# Designing a nanobody against a HigA antidote protein

A helical methionine stands out in this site on the target, an addiction module antidote protein of the HigA family. The starting nanobody meets it from the framework and from two binding loops, CDR2 and CDR3.

Target sequence: MLMTKRKPATVAEILVEEFMMPMGLTQAALAEAMGVQRKHVNELCNDRRSVTAATALILARVFGNSPDFWLNVQRRSDLWNAMHSPKERSRIERAKPLKNAA

Starting nanobody: EVQLVESGGGLVKPGGSLRLSCAASGFTVSDYPMAWFRQAPGKEREFVSAILNGVLTSYADSVKGRFTISRDNAKNSLYLQMNSLRAEDTAVYYCAAKFTGDHGSFLKGFSVWGQGTLVTVSS

The two are predicted to dock like this:
């Protein structure tokens, strides 16, 4: 959940800094556990791949997280990026609020 | 009642070996991430090794190649084989289970802990 103007951590940052590095877990070992190619894990770790629902569930199963943990990490980061993107701000501002209910 | 009980600690000379055991009751060890932690006097508790669901294991850099974590599902127990022991491995060793998965870090959410078993590596 976005609480302040501070940028939330990305999936890549949480995965690498809070899970893999503290555990000494290599990308190769994680790929084997997930049943995916090493390239898939590398892309996740370098913020070059978004997490799908299936990948998020696989990560949650590997690490013992709740089913929605990784999607929530991504959601917070995605919302922050959209809110602070000049391009997206223009698109968002074109949307008209519904009239206030009385 | 949920409980973890460690055993197998003791005094050993440098270069020696010990095998720690952790007997679990009240839950099935294969259903949760399990880990060994250690705490030396005057230091913070530190991660040693984990075994996750399935066969994935991981180790702190300081113990890789010397320690092996394993699990015996029939005995509902976790083990830590410690080889090539060094003075810096002297610590109280704790077995822990991770029941809560919603922390932003793997090392948080270990909520069930044993009482610890002392390993002393000394000449």
């Amino acid at each position: 959940m976005l609480m302040t103007k501070r940028k939330p951590a990305t999936v890549a940052e949480i995965l690498v800094e809070e899970f893999m590095m503290p555990m000494g877990l290599t990308q190769a070992a994680l790929a084997e556990a997930m049943g995916v190619q090493r390239k898939h894990v590398n892309e996740l770790c370098n913020d070059r791949r978004s997490v799908t629902a299936a990948t998020a569930l696989i990560l949650a199963r590997v690490f013992g997280n709740s089913p929605d943990f990784w999607l929530n990490v991504q959601r917070r980061s995605d919302l922050w990026n959209a809110m602070h993107s000049p391009k997206e701000r223009s698109r968002i501002e074109r949307a008209k609020p519904l009239k206030n209910a009385a | 009642e949920v409980q973890l009980v460690e055993s197998g600690g003791g005094l050993v000379k440098p270069g020696g070996s010990l095998r720690l055991s952790c007997a679990a009751s009240g839950f099935t060890v294969s259903d949760y991430p399990m880990a060994w932690f250690r705490q030396a006097p005057g230091k913070e508790r530190e991660f040693v090794s984990a075994i996750l669901n399935g066969v994935l294991t991981s180790y702190a850099d300081s113990v890789k190649g010397r320690f092996t974590i394993s699990r015996d599902n029939a005995k509902n127990s976790l083990y830590l084989q410690m080889n090539s022991l060094r003075a810096e491995d002297t610590a109280v060793y704790y077995c822990a289970a991770k029941f809560t998965g919603d922390h932003g870090s793997f090392l948080k959410g270990f909520s069930v802990w044993g009482q610890g078993t002392l390993v002393t590596v000394s000449s």

Nothing here is measured: all structures and outcomes are computed predictions. Numbering is sequential along each chain and follows no antibody scheme. Each trial mutates the template, meaning the best binder so far, and only improvements are carried forward.

## Trial 1: tyrosine 59 to methionine, glycine 101 to leucine

Problem: Weaker or stronger, the predicted binding with this pair?

Solution: Neither, so the template stays. Before and after, binder position 59 in CDR2 hydrogen-bonds to the backbone of target Met23, and position 101 in CDR3 to target Asn65. Both bonds use the binder's backbone, which may explain why these side chains are tolerated.

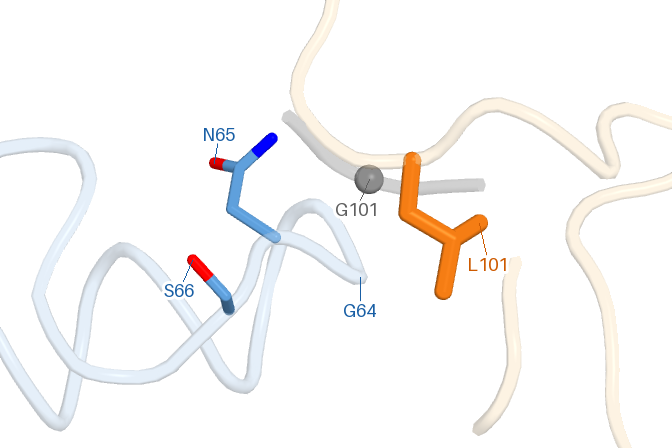
Glycine 101 to leucine, with the old residue gray, the new one orange, and target Gly64, Asn65 and Ser66 blue. In every panel, a dashed line is a polar contact in that particular model; the text goes by what most predictions agree on, which may be fewer bonds.

## Trial 2: histidine 103 to phenylalanine

Problem: Is this variant predicted to improve on the template?

Solution: No, a step backward. His103 in CDR3 only grazes target Phe19 and Phe69. Another phenylalanine might seem to suit those rings, but the variant cannot be placed reliably on the target. Such light contacts do not explain the loss.

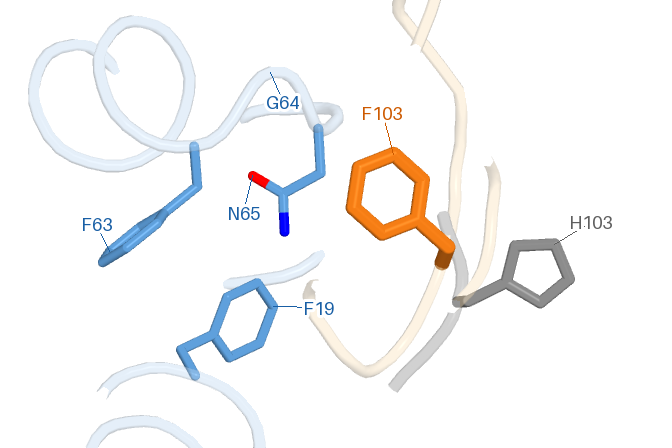
Histidine 103 to phenylalanine, with target Phe19, Phe63, Gly64 and Asn65.

## Trial 3: serine 105 to asparagine

Problem: Keep or toss this mutation?

Solution: Toss; predicted binding worsens. Ser105 in CDR3 rests against target Glu18, while the variant has no dependable binding position. Asparagine is also polar, but its larger amide may fit poorly where a small hydroxyl lies beside the glutamate.

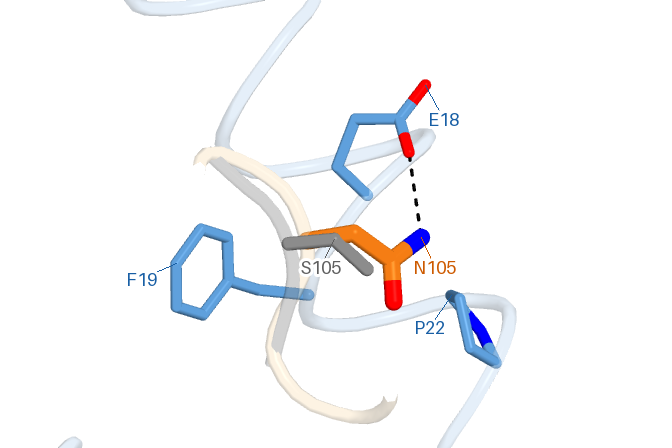
Serine 105 to asparagine, with target Glu18, Phe19 and Pro22.

## Trial 4: serine 30 to aspartate, phenylalanine 99 to leucine

Problem: Is the binder expected to be weaker or stronger with these two?

Solution: Neither, and the template stands. Position 30 in CDR1 and position 99 in CDR3 make no lasting target contact before or after, so the added charge and lost ring probably have little to act on.

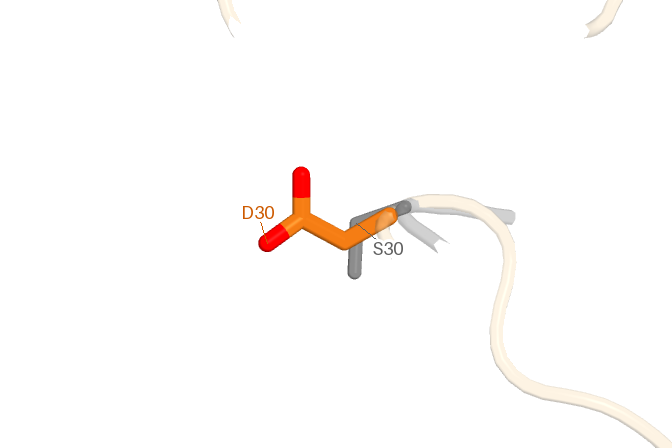
Serine 30 to aspartate, with no target residue near enough to draw.

## Trial 5: glycine 101 to tyrosine

Problem: Does the prediction favor this variant over the template?

Solution: No, it falls behind. The backbone of Gly101 hydrogen-bonds to target Asn65, but with tyrosine the arrangement of the complex becomes uncertain. Since leucine is tolerated in trial 1, the likely difficulty is the bulky, rigid ring, more than the loss of glycine.

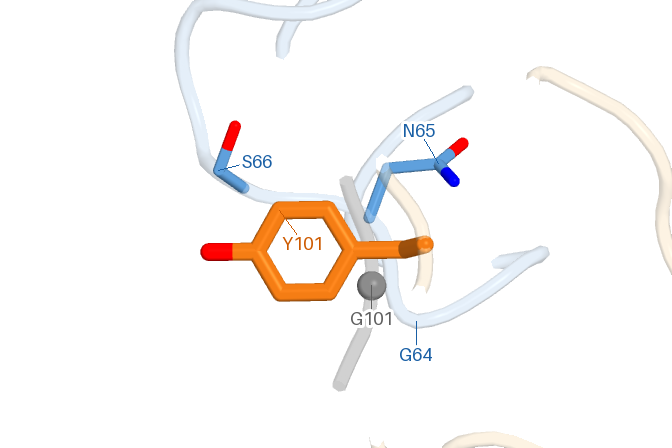
Glycine 101 to tyrosine, with target Gly64, Asn65 and Ser66.

## Trial 6: leucine 56 to methionine

Problem: Binding-wise, keep or toss?

Solution: Toss; predicted binding worsens sharply. Leu56 in CDR2 covers a hydrophobic patch of target Leu25, Ala29 and Ala33, and the variant finds no convincing fit. Methionine is hydrophobic too, but unbranched and more flexible, which suggests that leucine's compact shape matters.

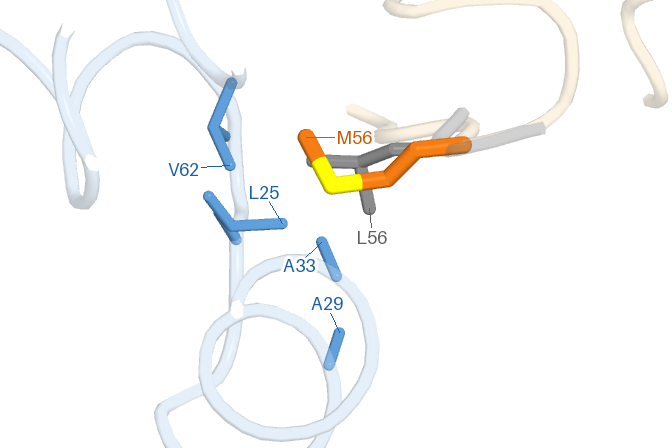
Leucine 56 to methionine, with target Leu25, Ala29, Ala33 and Val62.

## Trial 7: serine 58 to glycine

Problem: Weaker or stronger, the modelled binding without this side chain?

Solution: Stronger, and the variant becomes the template. Ser58 in CDR2 lies against target Met23 and hydrogen-bonds to its backbone, whereas Gly58 only brushes target Met23 and Leu25. The contacts alone do not explain the gain. Glycine may relieve crowding or let the backbone settle more comfortably.

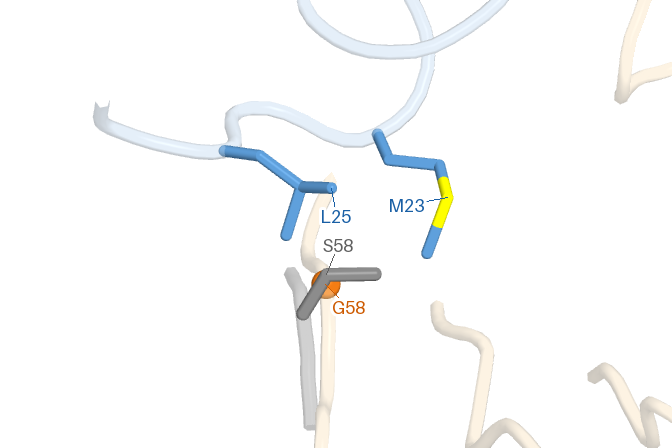
Serine 58 to glycine, with target Met23 and Leu25.

## Trial 8: leucine 52 to valine, tyrosine 59 to tryptophan

Problem: Is this pair a predicted improvement on the template?

Solution: No, a step backward. Leu52 in CDR2 nestles among target Met23, Val62 and Phe63, but the shorter valine only just reaches Val62. Trp59 keeps the backbone bond to target Met23, while binder Lys64 loses its hydrogen bond to the backbone of target Gly24. Reduced hydrophobic packing is a plausible cause, though neither mutation is tested alone.

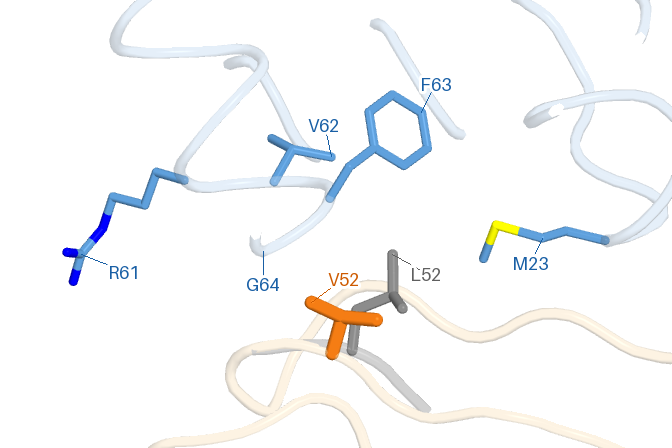
Leucine 52 to valine, with target Met23, Val62 and Phe63 among the residues drawn.

## Trial 9: glycine 58 to proline, aspartate 102 to proline

Problem: Keep or toss the two prolines?

Solution: Toss; computed binding is far worse. Gly58 lightly touches target Met23 and Leu25, and Asp102 in CDR3 hydrogen-bonds to the backbone and side chain of target Ser66. The variant has no reliable placement. Proline restricts the backbone and lacks a polar side chain, so either mutation could be responsible.

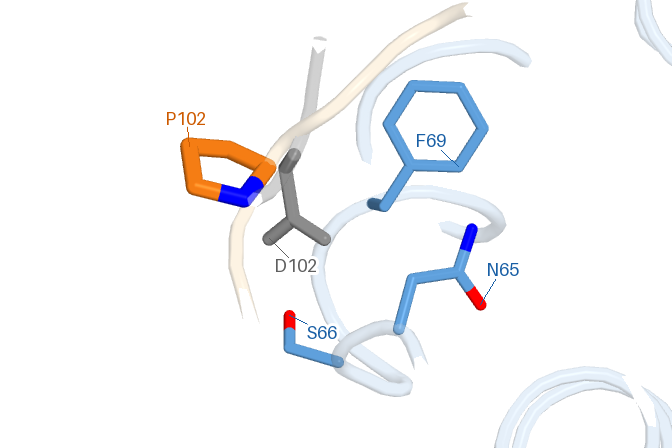
Aspartate 102 to proline, with target Asn65, Ser66 and Phe69.

## Trial 10: threonine 100 to glutamine, phenylalanine 106 to lysine

Problem: Weaker or stronger, the predicted binding with these CDR3 mutations?

Solution: Much weaker. Thr100 merely skims target Gly64, while Phe106 presses against target Phe19 and Met23 and shares a backbone hydrogen bond with target Glu18. The variant's contacts are unresolved. Burying a charge among hydrophobic residues is probably costly, although Gln100 may contribute.

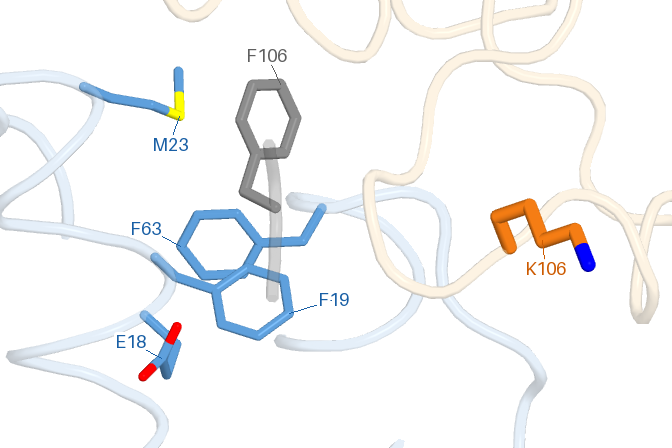
Phenylalanine 106 to lysine, overlaid on the template's pose, with target Glu18, Phe19, Met23 and Phe63.

## Trial 11: phenylalanine 106 to arginine

Problem: Is this variant expected to improve on the template?

Solution: No, a large step backward. Replacing the ring that lies against target Phe19 and Met23 is enough by itself to leave the complex poorly defined. Arginine could in principle pair with target Glu18, but this spot appears to favor a nonpolar ring.

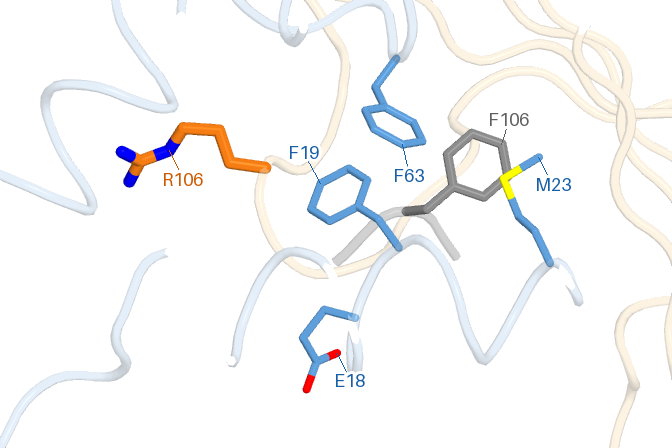
Phenylalanine 106 to arginine, overlaid on the template's pose, with target Glu18, Phe19, Met23 and Phe63.

## Trial 12: leucine 56 to tyrosine

Problem: Keep or toss the tyrosine?

Solution: Toss; predicted binding worsens. Leu56 contacts target Leu25, Ala29 and Ala33, whereas Tyr56 lies against target Glu32 and Ala33. Elsewhere, binder Thr100 gains contact with target Ser66, but binder Ser105 loses a hydrogen bond to target Glu18. The ring seems too long for the patch that leucine covers.

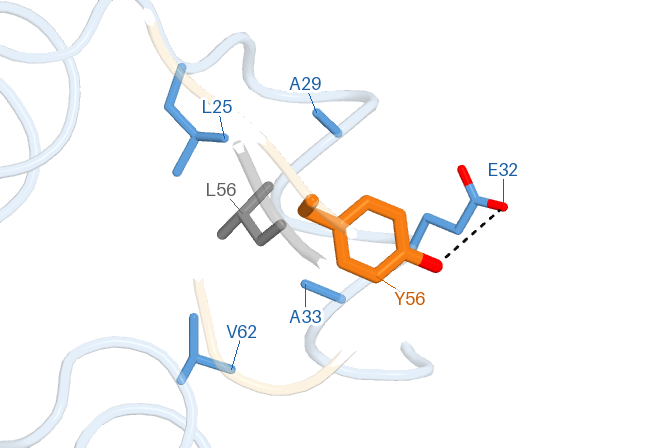
Leucine 56 to tyrosine, with target Leu25, Ala29, Glu32, Ala33 and Val62.

## Trial 13: leucine 52 to lysine, glycine 58 to alanine

Problem: Is modelled binding weaker or stronger with this pair?

Solution: Far weaker. Leu52 faces hydrophobic residues around target Met23 and Phe63, and Gly58 grazes target Met23 and Leu25. No trustworthy complex emerges for the variant. Lysine may bury a charge and alanine may crowd the surface, but their effects cannot be separated.

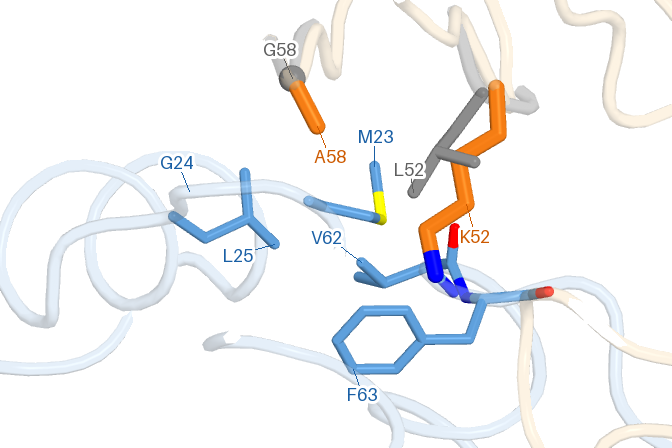
Leucine 52 to lysine and glycine 58 to alanine, overlaid on the template's pose, with target Met23, Gly24, Leu25, Val62 and Phe63.

## Trial 14: glycine 104 to methionine

Problem: Is this variant predicted to surpass the template?

Solution: Yes, an improvement, and it becomes the template. Gly104 in CDR3 makes only glancing contact with target Ile14, Glu18, Phe19 and Phe69. Met104 settles against target Ile14, Phe69 and Val73. Its flexible, nonpolar side chain probably fills hydrophobic space that glycine leaves empty.

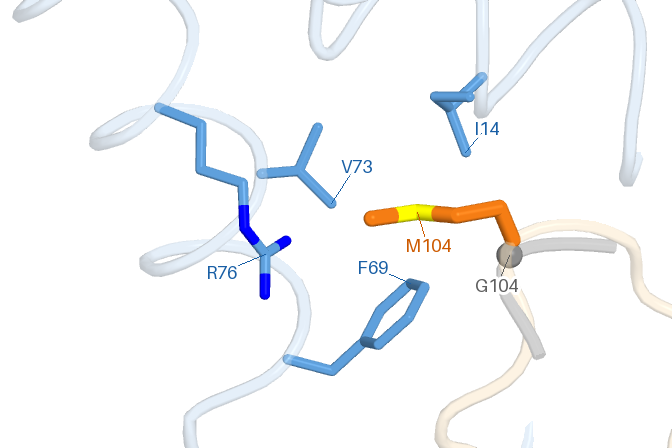
Glycine 104 to methionine, with target Ile14, Phe69, Val73 and Arg76.

## Trial 15: phenylalanine 99 to tryptophan, glycine 101 to serine

Problem: Keep or toss this pair?

Solution: Keep; predicted binding improves, and both join the template. Trp99 just reaches target Gly64, whereas Phe99 has no stable contact. Ser101 retains the bond to target Asn65 and adds a backbone-to-backbone hydrogen bond with target Gly64. Binder Asp102 now leans on target Phe69, though it also nears the like charge of target Asp68. The loop may be better seated, but neither mutation can take sole credit.

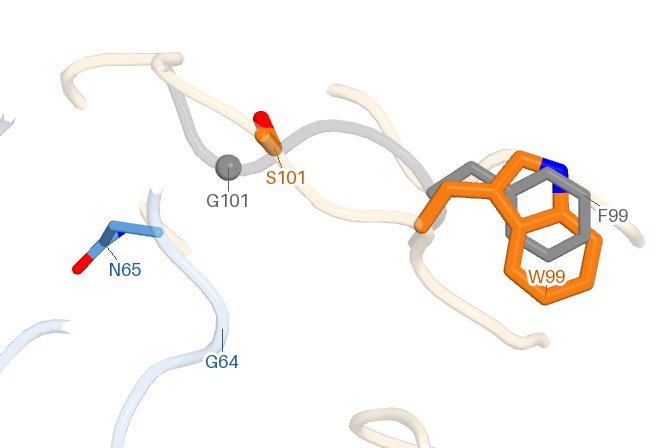
Glycine 101 to serine and phenylalanine 99 to tryptophan, with target Gly64 and Asn65.

## Trial 16: phenylalanine 106 to valine

Problem: Weaker or stronger, the predicted binding with valine here?

Solution: Much weaker. Val106 keeps the backbone bond with target Glu18, still contacts target Phe19 and Met23, and adds target Pro22. Binder Ser105, however, loses its hydrogen bond to Glu18. These changes hardly explain so large a drop, though a small branched side chain may fill the space less well than a ring.

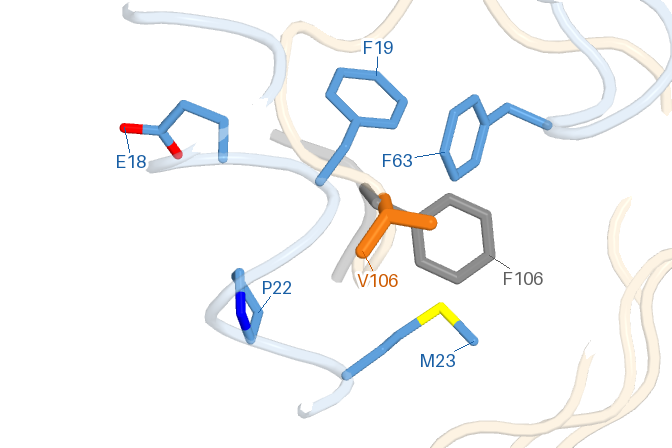
Phenylalanine 106 to valine, with target Glu18, Phe19, Pro22, Met23 and Phe63.

## The best design

The template from trial 15 is the best overall, with far better predicted binding than the start. It carries serine 58 to glycine, phenylalanine 99 to tryptophan, glycine 101 to serine and glycine 104 to methionine.

Final sequence: EVQLVESGGGLVKPGGSLRLSCAASGFTVSDYPMAWFRQAPGKEREFVSAILNGVLTGYADSVKGRFTISRDNAKNSLYLQMNSLRAEDTAVYYCAAKWTSDHMSFLKGFSVWGQGTLVTVSS

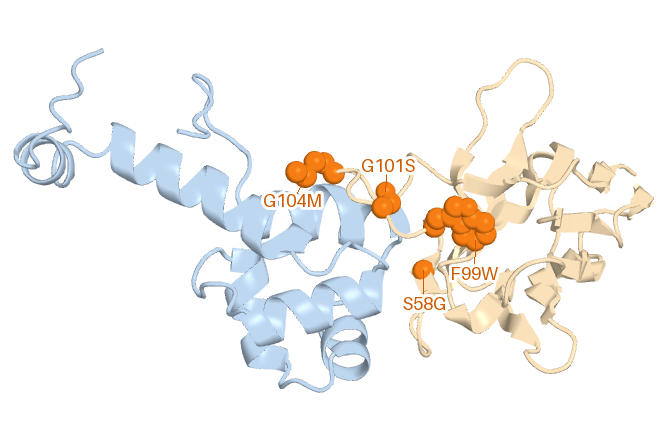
The whole final complex, with the target pale blue, the binder pale orange and side chains that differ from the start as orange spheres.

## What this target wants

The predictions favor closely fitted hydrophobic side chains. Binder Phe47, Leu52 and Phe106 gather around target Met23, and binder Leu107 meets target Pro22. Leucine at binder position 56 suits target Leu25, Ala29 and Ala33, while methionine at 104 suits target Ile14, Phe69 and Val73. At binder position 58, glycine is preferred to serine.

Hydrogen bonds complete the modelled interface. The backbones of binder Tyr59, Ser101 and Phe106 pair with those of target Met23, Gly64 and Glu18, respectively. Small polar residues also contribute: binder Asp102 bonds to target Ser66, and binder Ser105 to target Glu18. Binder Trp99 and Ser101 are favored as a pair.

On the binder, the predictions argue against a positive charge or valine at 106, methionine or tyrosine at 56, tyrosine at 101, phenylalanine at 103 and asparagine at 105. Valine or lysine at 52 and prolines at 58 and 102 are also suspect, though each is tested only alongside another mutation. At this target's hydrophobic patches, a side chain appears to need a matching shape as well as nonpolar chemistry.